# Reading a Nanobody Interface on a DUF6197 Family Protein, One Mutation at a Time

An arginine on a helix of the target gives this site its character: it carries a positive charge, sits close to a tyrosine, and can be reached by several binder side chains at once. The target is a DUF6197 family protein from Streptomyces, and the binder is a nanobody, a single antibody domain that makes most of its contacts through three loops, CDR1, CDR2 and CDR3.

Target sequence: MSETADILRYAARIISERGLHTGPHFAHADGSLDICAAIYLAAYGKQPAEFETDEDYSTTLIELSYEARQAIKALSASLPTEPPTVESAPGYEEPSHLEHVSRWASTGQFPDEQPPTAAEVTDHLVRTADALDSPPQSLAA

Starting binder sequence: QVQLQESGGGLVQPGGSLRLSCAASGSIAGVNLLGWYRQPPGKQREWVATITKDDQTIYADSVKGRFAISRDNAKNTVYLQMNDLKPEDTAVYYCNAMSPGSDSWGQGTQVTVSS

Predicted structure:
Amino acid sequence: MSETADILRYAARIISERGLHTGPHFAHADGSLDICAAIYLAAYGKQPAEFETDEDYSTTLIELSYEARQAIKALSASLPTEPPTVESAPGYEEPSHLEHVSRWASTGQFPDEQPPTAAEVTDHLVRTADALDSPPQSLAA
Amino acid sequence: QVQLQESGGGLVQPGGSLRLSCAASGSIAGVNLLGWYRQPPGKQREWVATITKDDQTIYADSVKGRFAISRDNAKNTVYLQMNDLKPEDTAVYYCNAMSPGSDSWGQGTQVTVSS
């Protein structure tokens, strides 16, 4: 089993226990977590206080964290939509897998679609993890 | 893989206290998430409390203010202090250690809160 798959499964368990946060920032005072914060917590066993208070710092922290980034990229690749692009420097755009995953979990994949429930989010995390542990020769991303 | 063994369960009257211990066969200092779960009679196992690697504690709403999770890395032991116990706290309590590549559970200890 890959550590990326384990991280995704543990993130699903964390969300099922604490709730999915879909509002501003990466964590809420009620204990709920954004999907990317749950992935970070699963990967490192840490929940920085900035997840509640500083979105720019937290985004940077998660994106610089290799194991979390790999799990987020795997989840982003499993979605049927393309990751949005962001301007990383003047004239340079690159995909944001973090924004892709967080936006899906909070608003859904398509216009006019209802946001996924926390159960649908955790279900998708587990299915992504299962796919990583049983890599198809023709379909894996 | 770390082996976990719970102890400290028993029969207690409502309003009473118990301290559960979870002894680990190896180091817990590097474990990402240490936690307590419980399975009430005839119900699914439910999360109770978690302590993170950096000592942040998080509790289920039903136990906030009454239960306290802690750990002693030198003794490789996780604790659950349970105060103001209620009949609905009756359950088998399980210790869990979770890191990428490792998800270990103890066999459980019975807590019964009854007059």

Binder residues are numbered straight along the chain shown, not by an antibody scheme. The structures and the verdicts on binding here are all computed predictions; nothing has been measured in a laboratory.

The arginine is target Arg13. In the starting model, binder Asp103 forms a salt bridge with it, binder Asn96 hydrogen-bonds to it, and binder Met98 rests against both it and target Tyr10. All three binder residues belong to CDR3. Nearby, CDR3 residue Pro100 touches target Glu3 and Ile7. On the other side of the site, CDR1 residue Asn32 hydrogen-bonds to the backbone of target Ala42 and Ala43, while CDR2 runs along the target loop from Gly45 to Gln47.

Each variant below is compared with the current lead, which is the best design so far. A variant replaces the lead only if it is predicted to bind better.

## 1. M98W

The first variant changes one CDR3 residue, replacing the flexible methionine at position 98 with tryptophan. The mutation is predicted to be strongly advantageous, and the variant becomes the current lead. Met98 lies against target Tyr10 and Arg13; Trp98 instead contacts Asp6, Tyr10 and Ala42. Some neighbouring contacts are traded: the backbone hydrogen bond from binder Ser99 to Tyr10 disappears, while binder Tyr37 gains a hydrogen bond to Arg13. A likely reason for the gain is that the large aromatic side chain covers more of the surface around Tyr10.

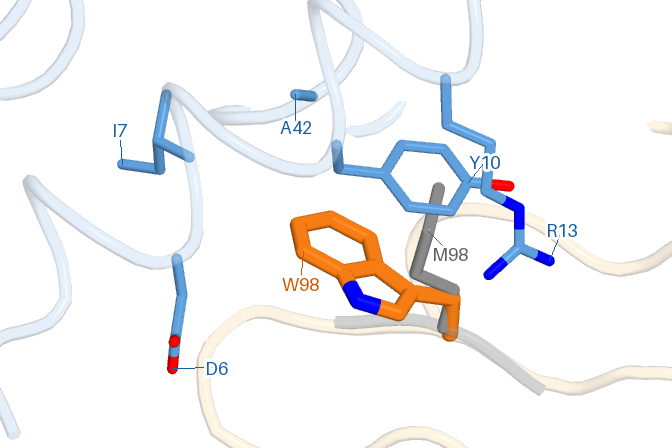
Close-up of M98W, with the old side chain in gray, the new one in orange and target residues Asp6, Ile7, Tyr10, Arg13 and Ala42 in blue. Only one of the repeated predictions is pictured each time, with dashes for its possible hydrogen bonds; some don't hold up in repeat predictions, and the text doesn't count them.

## 2. K53R/W98F/D103P

This variant combines a CDR2 mutation, K53R, with two in CDR3, W98F and D103P. Together they are predicted to be severely damaging, so the current lead stays. In the lead, Lys53 pairs backbone to backbone with target Gly45, Trp98 covers Asp6, Tyr10 and Ala42, and Asp103 holds its salt bridge with Arg13. The model of the variant is too uncertain to show what replaces these contacts. Proline has no charge with which to keep the salt bridge, which may contribute, but the three effects cannot be separated here.

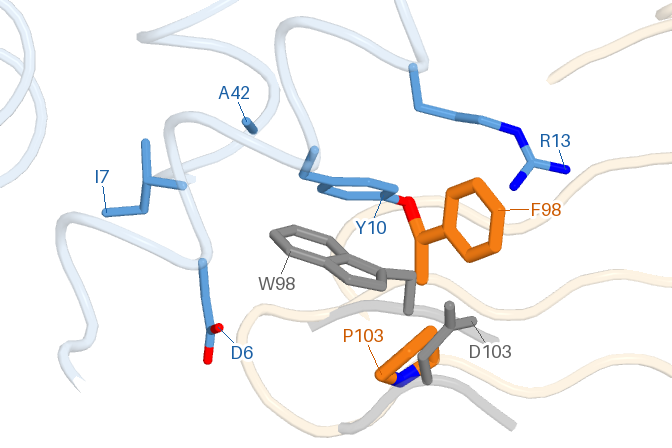
Close-up of W98F and D103P, with target residues Asp6, Ile7, Tyr10, Arg13 and Ala42.

## 3. N32L/Q56I/P100V

Here one mutation falls in each CDR: N32L, Q56I and P100V. The modelled interface deteriorates plainly, and the current lead is kept. Val100 still reaches target Glu3 and Ile7, as Pro100 does. Ile56 has only a marginal contact with Gln47, where Gln56 had a fuller one. Leu32 keeps its contact with Tyr44 but loses the hydrogen bond to the backbone of Ala42 and Ala43. Leucine's side chain is nonpolar and cannot form that bond, a plausible part of the loss, though this variant does not prove it.

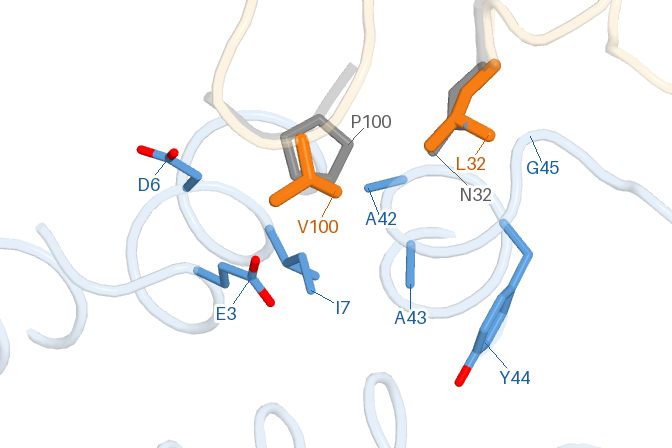
Close-up of P100V and N32L, with target residues Glu3, Asp6, Ile7, Ala42, Ala43, Tyr44 and Gly45.

## 4. T52I/P100S/G101D

The next variant joins T52I in CDR2 to P100S and G101D in CDR3. Binding is predicted to diminish sharply, and the current lead remains. Thr52 has only slight contact with target Leu41 and Gly45, whereas Pro100 sits against Glu3 and Ile7, and Gly101 hydrogen-bonds to Asp6 through its own backbone. The variant's placement is not reliable enough to say which contacts survive. One possible problem is that Asp101 brings a negative charge close to the negative Asp6, but the mutations were made together and none can be singled out.

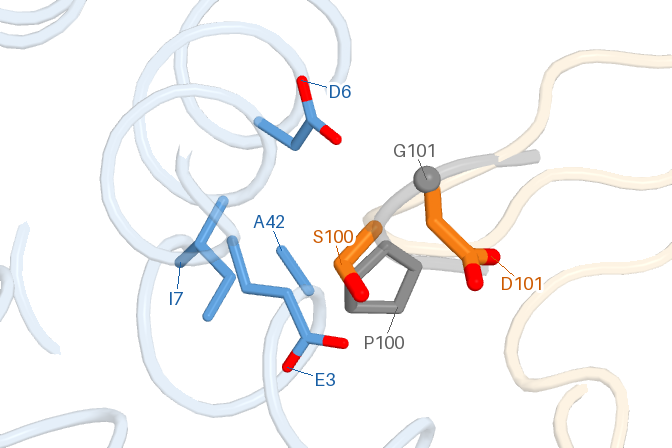
Close-up of P100S and G101D, with the variant laid onto the earlier design's pose and target residues Glu3, Asp6, Ile7 and Ala42.

## 5. W98L

This variant changes only position 98, from tryptophan to leucine. The mutation is predicted to be severely damaging, and the tryptophan stays in the current lead. Trp98 contacts target Asp6, Tyr10 and Ala42; for Leu98 the model offers no dependable arrangement. Because this is a single mutation, the loss can be assigned to it. Leucine is greasy but smaller and not aromatic, which suggests that hydrophobic character alone does not satisfy this position.

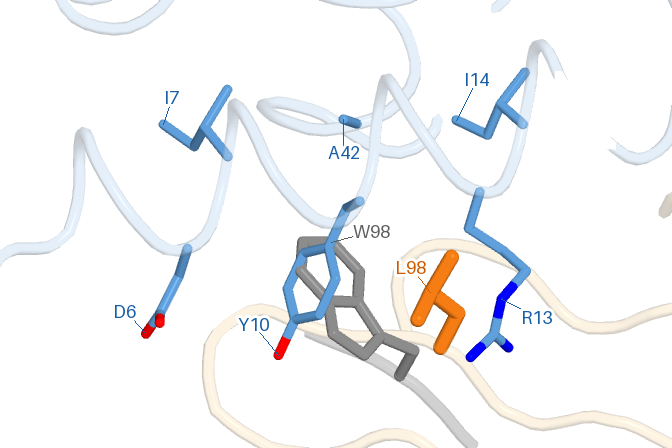
Close-up of W98L, with target residues Asp6, Ile7, Tyr10, Arg13, Ile14 and Ala42.

## 6. Q56S

In CDR2, Gln56 becomes the shorter serine. The mutation is predicted to be tolerated: binding is about the same, and the current lead is left unchanged. Gln56 lies alongside target Gln47, while Ser56 makes only faint contact with it. The side chain shrinks and the contact fades with no clear cost, so this touch on Gln47 probably contributes little.

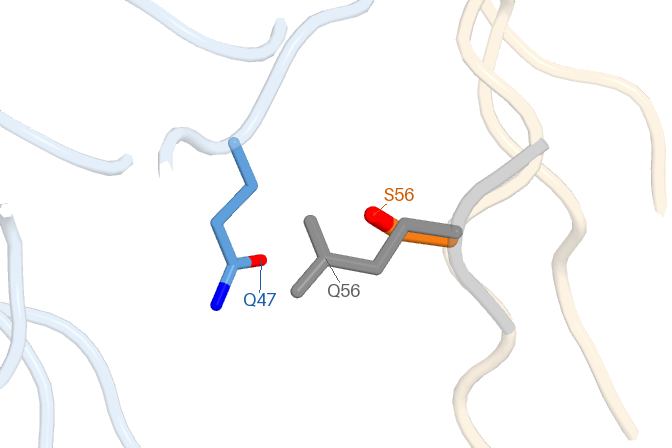
Close-up of Q56S, with target residue Gln47.

## 7. W98D

Position 98 is tested again, this time with tryptophan replaced by aspartate. The modelled interface deteriorates greatly, and the current lead holds. The lead's Trp98 spreads over Asp6, Tyr10 and Ala42, and no trustworthy set of contacts emerges for Asp98. The likely difficulty is that a small, negatively charged side chain takes the place of a broad aromatic one, right beside the target's own negative Asp6.

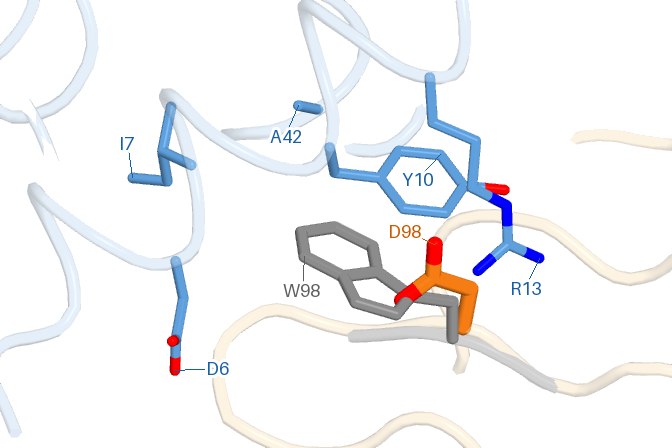
Close-up of W98D, with the variant laid onto the earlier design's pose and target residues Asp6, Ile7, Tyr10, Arg13 and Ala42.

## 8. N32D/Q56Y/N96F

This variant carries N32D in CDR1, Q56Y in CDR2 and N96F in CDR3. The combination is predicted to be severely damaging and is not carried forward. Before the change, Asn32 bonds to the backbone of target Ala42 and Ala43, Gln56 rests on Gln47, and Asn96 hydrogen-bonds to Arg13. Afterwards, the predicted placement is too unsure to interpret. Phenylalanine's side chain cannot hydrogen-bond to Arg13 as asparagine's does, which may matter, but the blame cannot be divided among the three.

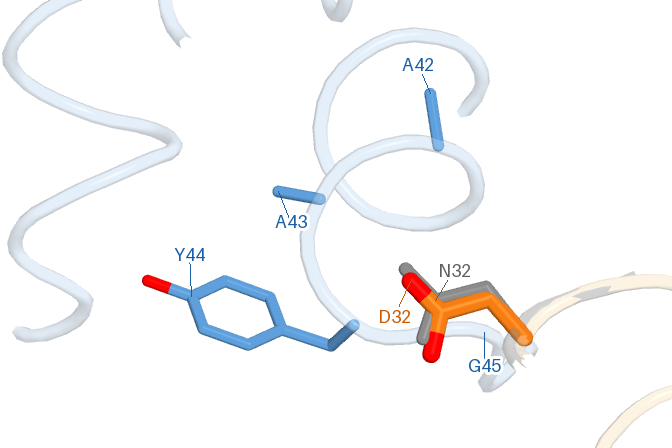
Close-up of N32D, with the variant laid onto the earlier design's pose and target residues Ala42, Ala43, Tyr44 and Gly45.

## 9. N32G

A single CDR1 mutation replaces Asn32 with glycine. It is predicted to diminish binding by a large margin, so asparagine remains in the current lead. Asn32 hydrogen-bonds to the backbone of target Ala42 and Ala43 and lies against Tyr44 and Gly45. Gly32 retains only a trace of contact with Gly45. The simplest inference is that glycine, having no side chain beyond a hydrogen, cannot supply the lost bond. Binder Gln56 also loses its contact with Gln47, but Q56S suggests that this matters little.

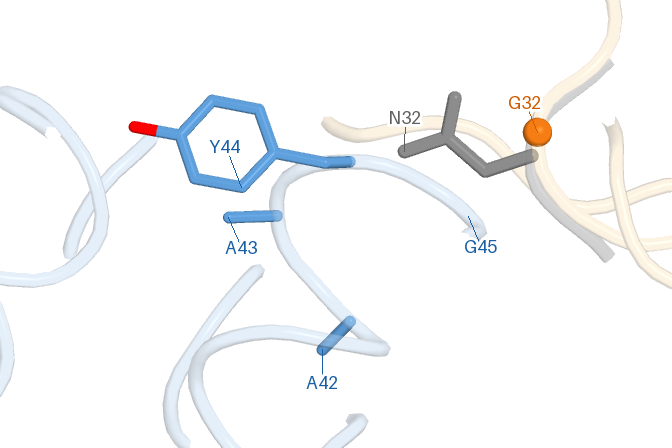
Close-up of N32G, with target residues Ala42, Ala43, Tyr44 and Gly45.

## 10. P100R

In CDR3, compact Pro100 gives way to long, positively charged arginine. The mutation is predicted to be severely damaging, and the current lead keeps its proline. Pro100 sits against target Glu3 and Ile7. Arginine might be expected to welcome the negative Glu3, yet the model finds no convincing placement for the variant. Its size and charge may suit this small contact area poorly, though the contacts do not settle the matter.

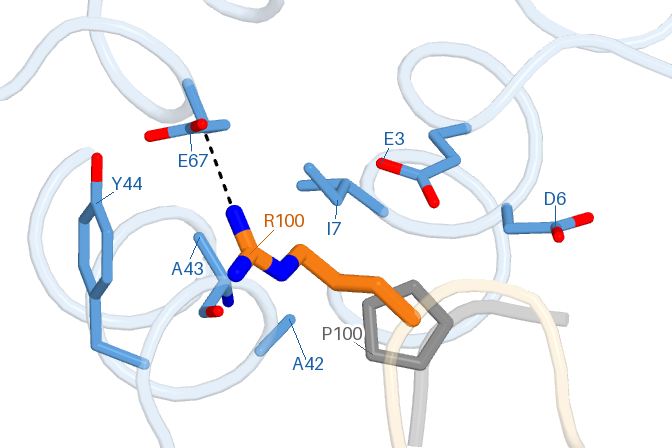
Close-up of P100R, with target residues Glu3, Asp6, Ile7, Ala42, Ala43, Tyr44 and Glu67.

## 11. Q56G/I58V/W98M

Two CDR2 mutations, Q56G and I58V, accompany W98M, which restores the starting residue in CDR3. The modelled interface deteriorates plainly, and the current lead stays in place. Gly56 has no lasting contact with the target, while Val58 still rests on target Arg18, as Ile58 does. Met98 returns to Tyr10 and Arg13, giving up Asp6 and Ala42, and the Tyr37 hydrogen bond to Arg13 goes too. Since M98W alone brought a large predicted gain, its reversal probably explains much of this loss; the shares of the other two mutations remain unknown.

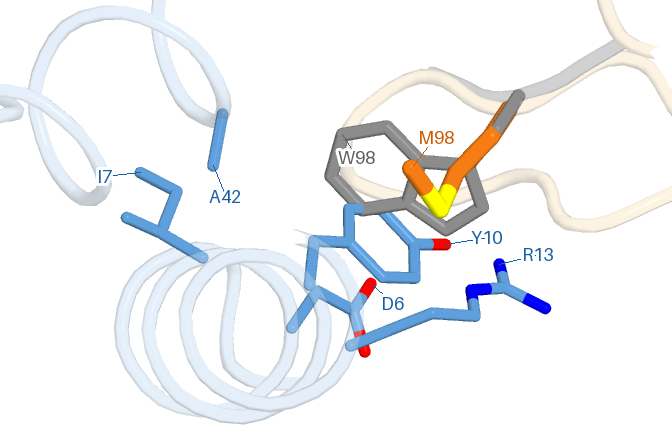
Close-up of W98M, with target residues Asp6, Ile7, Tyr10, Arg13 and Ala42.

## 12. N32T

Asn32 is now replaced by threonine, which is also polar but shaped differently. Even so, the mutation is predicted to be severely damaging, and the current lead is retained. Thr32 still touches target Tyr44, but the hydrogen bond to the backbone of Ala42 and Ala43 is gone, as is the contact with Gly45. Binder Trp105 newly reaches Arg13, without rescuing the prediction. It appears that polarity alone is not enough here, and that the lost hydrogen bond matters.

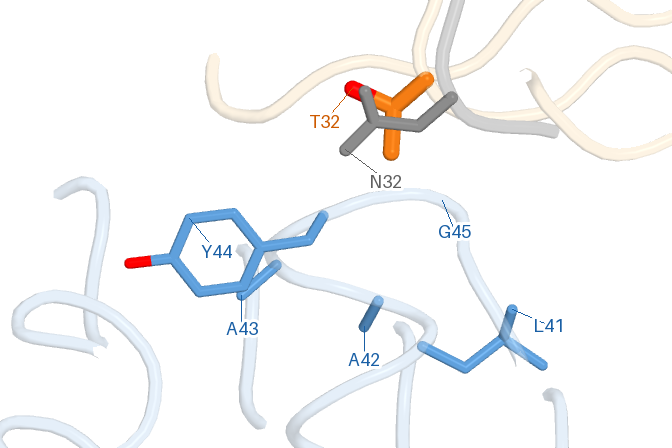
Close-up of N32T, with target residues Leu41, Ala42, Ala43, Tyr44 and Gly45.

## 13. N32I/L33W/P100K

This variant pairs two neighbouring CDR1 mutations, N32I and L33W, with P100K in CDR3. Predicted binding falls sharply, and the current lead does not change. In the lead, Asn32 bonds to the Ala42 and Ala43 backbone, Leu33 contacts Tyr10 and Leu41, and Pro100 meets Glu3 and Ile7. None of the replacements can be placed with confidence. Isoleucine's nonpolar side chain cannot make Asn32's hydrogen bond, a probable contributor, but L33W and P100K may be costly as well.

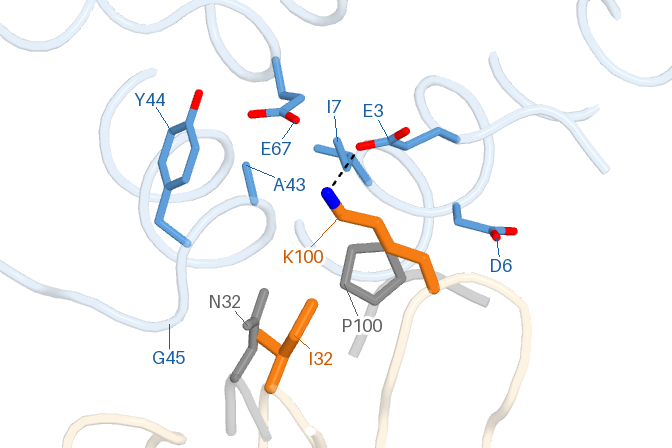
Close-up of P100K and N32I, with target residues Glu3, Asp6, Ile7, Ala43, Tyr44, Gly45 and Glu67.

## 14. D103N

One CDR3 mutation turns Asp103 into asparagine, a residue of nearly the same size but without the charge. It is predicted to be severely damaging, and aspartate stays in the current lead. Asp103 forms a salt bridge with target Arg13, whereas Asn103 keeps no stable contact with the target. The close match in size points to the missing negative charge as the likely cause.

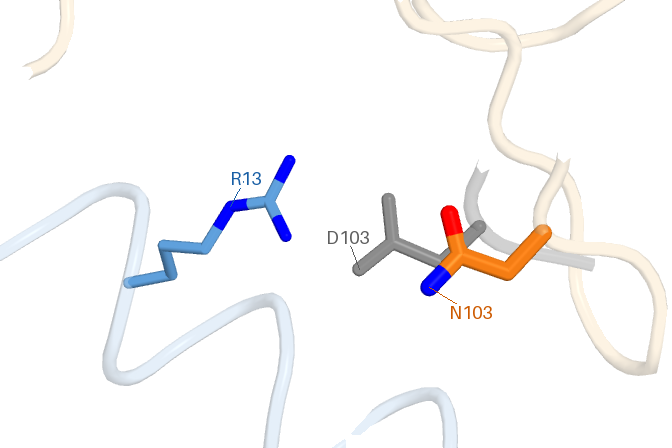
Close-up of D103N, with target residue Arg13.

## 15. V31I/Q56S/I58S

The last variant combines V31I in CDR1 with Q56S and I58S in CDR2. Together they are predicted to boost binding plainly, and this variant becomes the current lead. Residue 31 has no steady target contact before or after. Ser56 only grazes Gln47, and Ser58 still lies against Arg18. The new contacts come from unchanged binder residues: Thr52 meets Leu41, Asp54 hydrogen-bonds to the backbone of Gln47, and Lys64 does the same with Asp30. Q56S alone made no clear difference, so the gain probably needs V31I, I58S or the combination; the contacts do not show which.

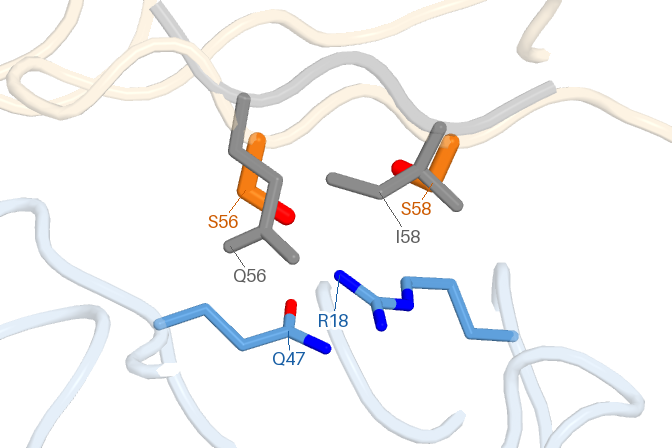
Close-up of I58S and Q56S, with target residues Arg18 and Gln47.

## The final design

The best design overall is the last variant, which differs from the start by V31I/Q56S/I58S/M98W. It is predicted to bind far better than the starting nanobody.

Final binder sequence: QVQLQESGGGLVQPGGSLRLSCAASGSIAGINLLGWYRQPPGKQREWVATITKDDSTSYADSVKGRFAISRDNAKNTVYLQMNDLKPEDTAVYYCNAWSPGSDSWGQGTQVTVSS

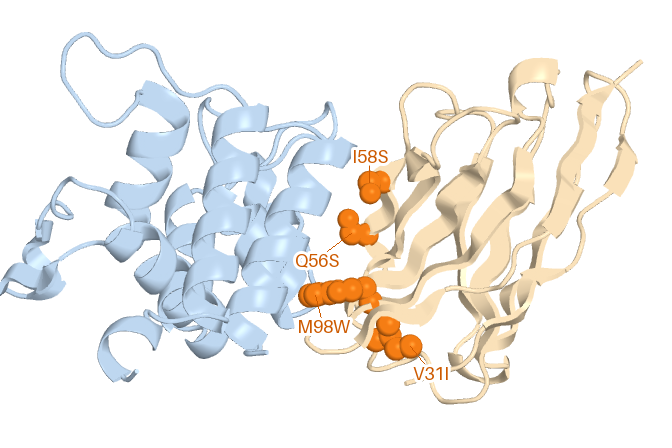
The whole final complex, with the target in pale blue, the binder in pale orange and the side chains that differ from the start as orange spheres.

## What this target wants from a binder

The predictions favor a broad aromatic side chain at binder position 98, against target Asp6, Tyr10 and Ala42. Tryptophan is preferred to methionine, and leucine and aspartate each fail alone; phenylalanine was tried only alongside other mutations, so its own merit is open.

At position 103 they favor a negative charge facing target Arg13. Asparagine fails alone, and proline fails in company. Asn96 also bonds to Arg13 and seems worth keeping, although its only replacement came in a combination.

Position 32 favors asparagine, whose side chain reaches the backbone of target Ala42 and Ala43. Glycine and threonine are damaging alone, and every combination that replaces this asparagine is also predicted to be worse.

At position 100, compact proline beside Glu3 and Ile7 is the safest choice. Arginine is damaging alone; valine keeps the contacts, but its separate effect is unknown. It also seems prudent to avoid a negative charge at position 101, near Asp6, though that too was tested only in a group.

CDR2 offers more freedom. Serine at position 56 is tolerated, and serine at 58 is compatible with the best design, although its individual contribution is unresolved. The predictions therefore favor holding 32, 98, 100 and 103 steady while exploring the edge of the interface.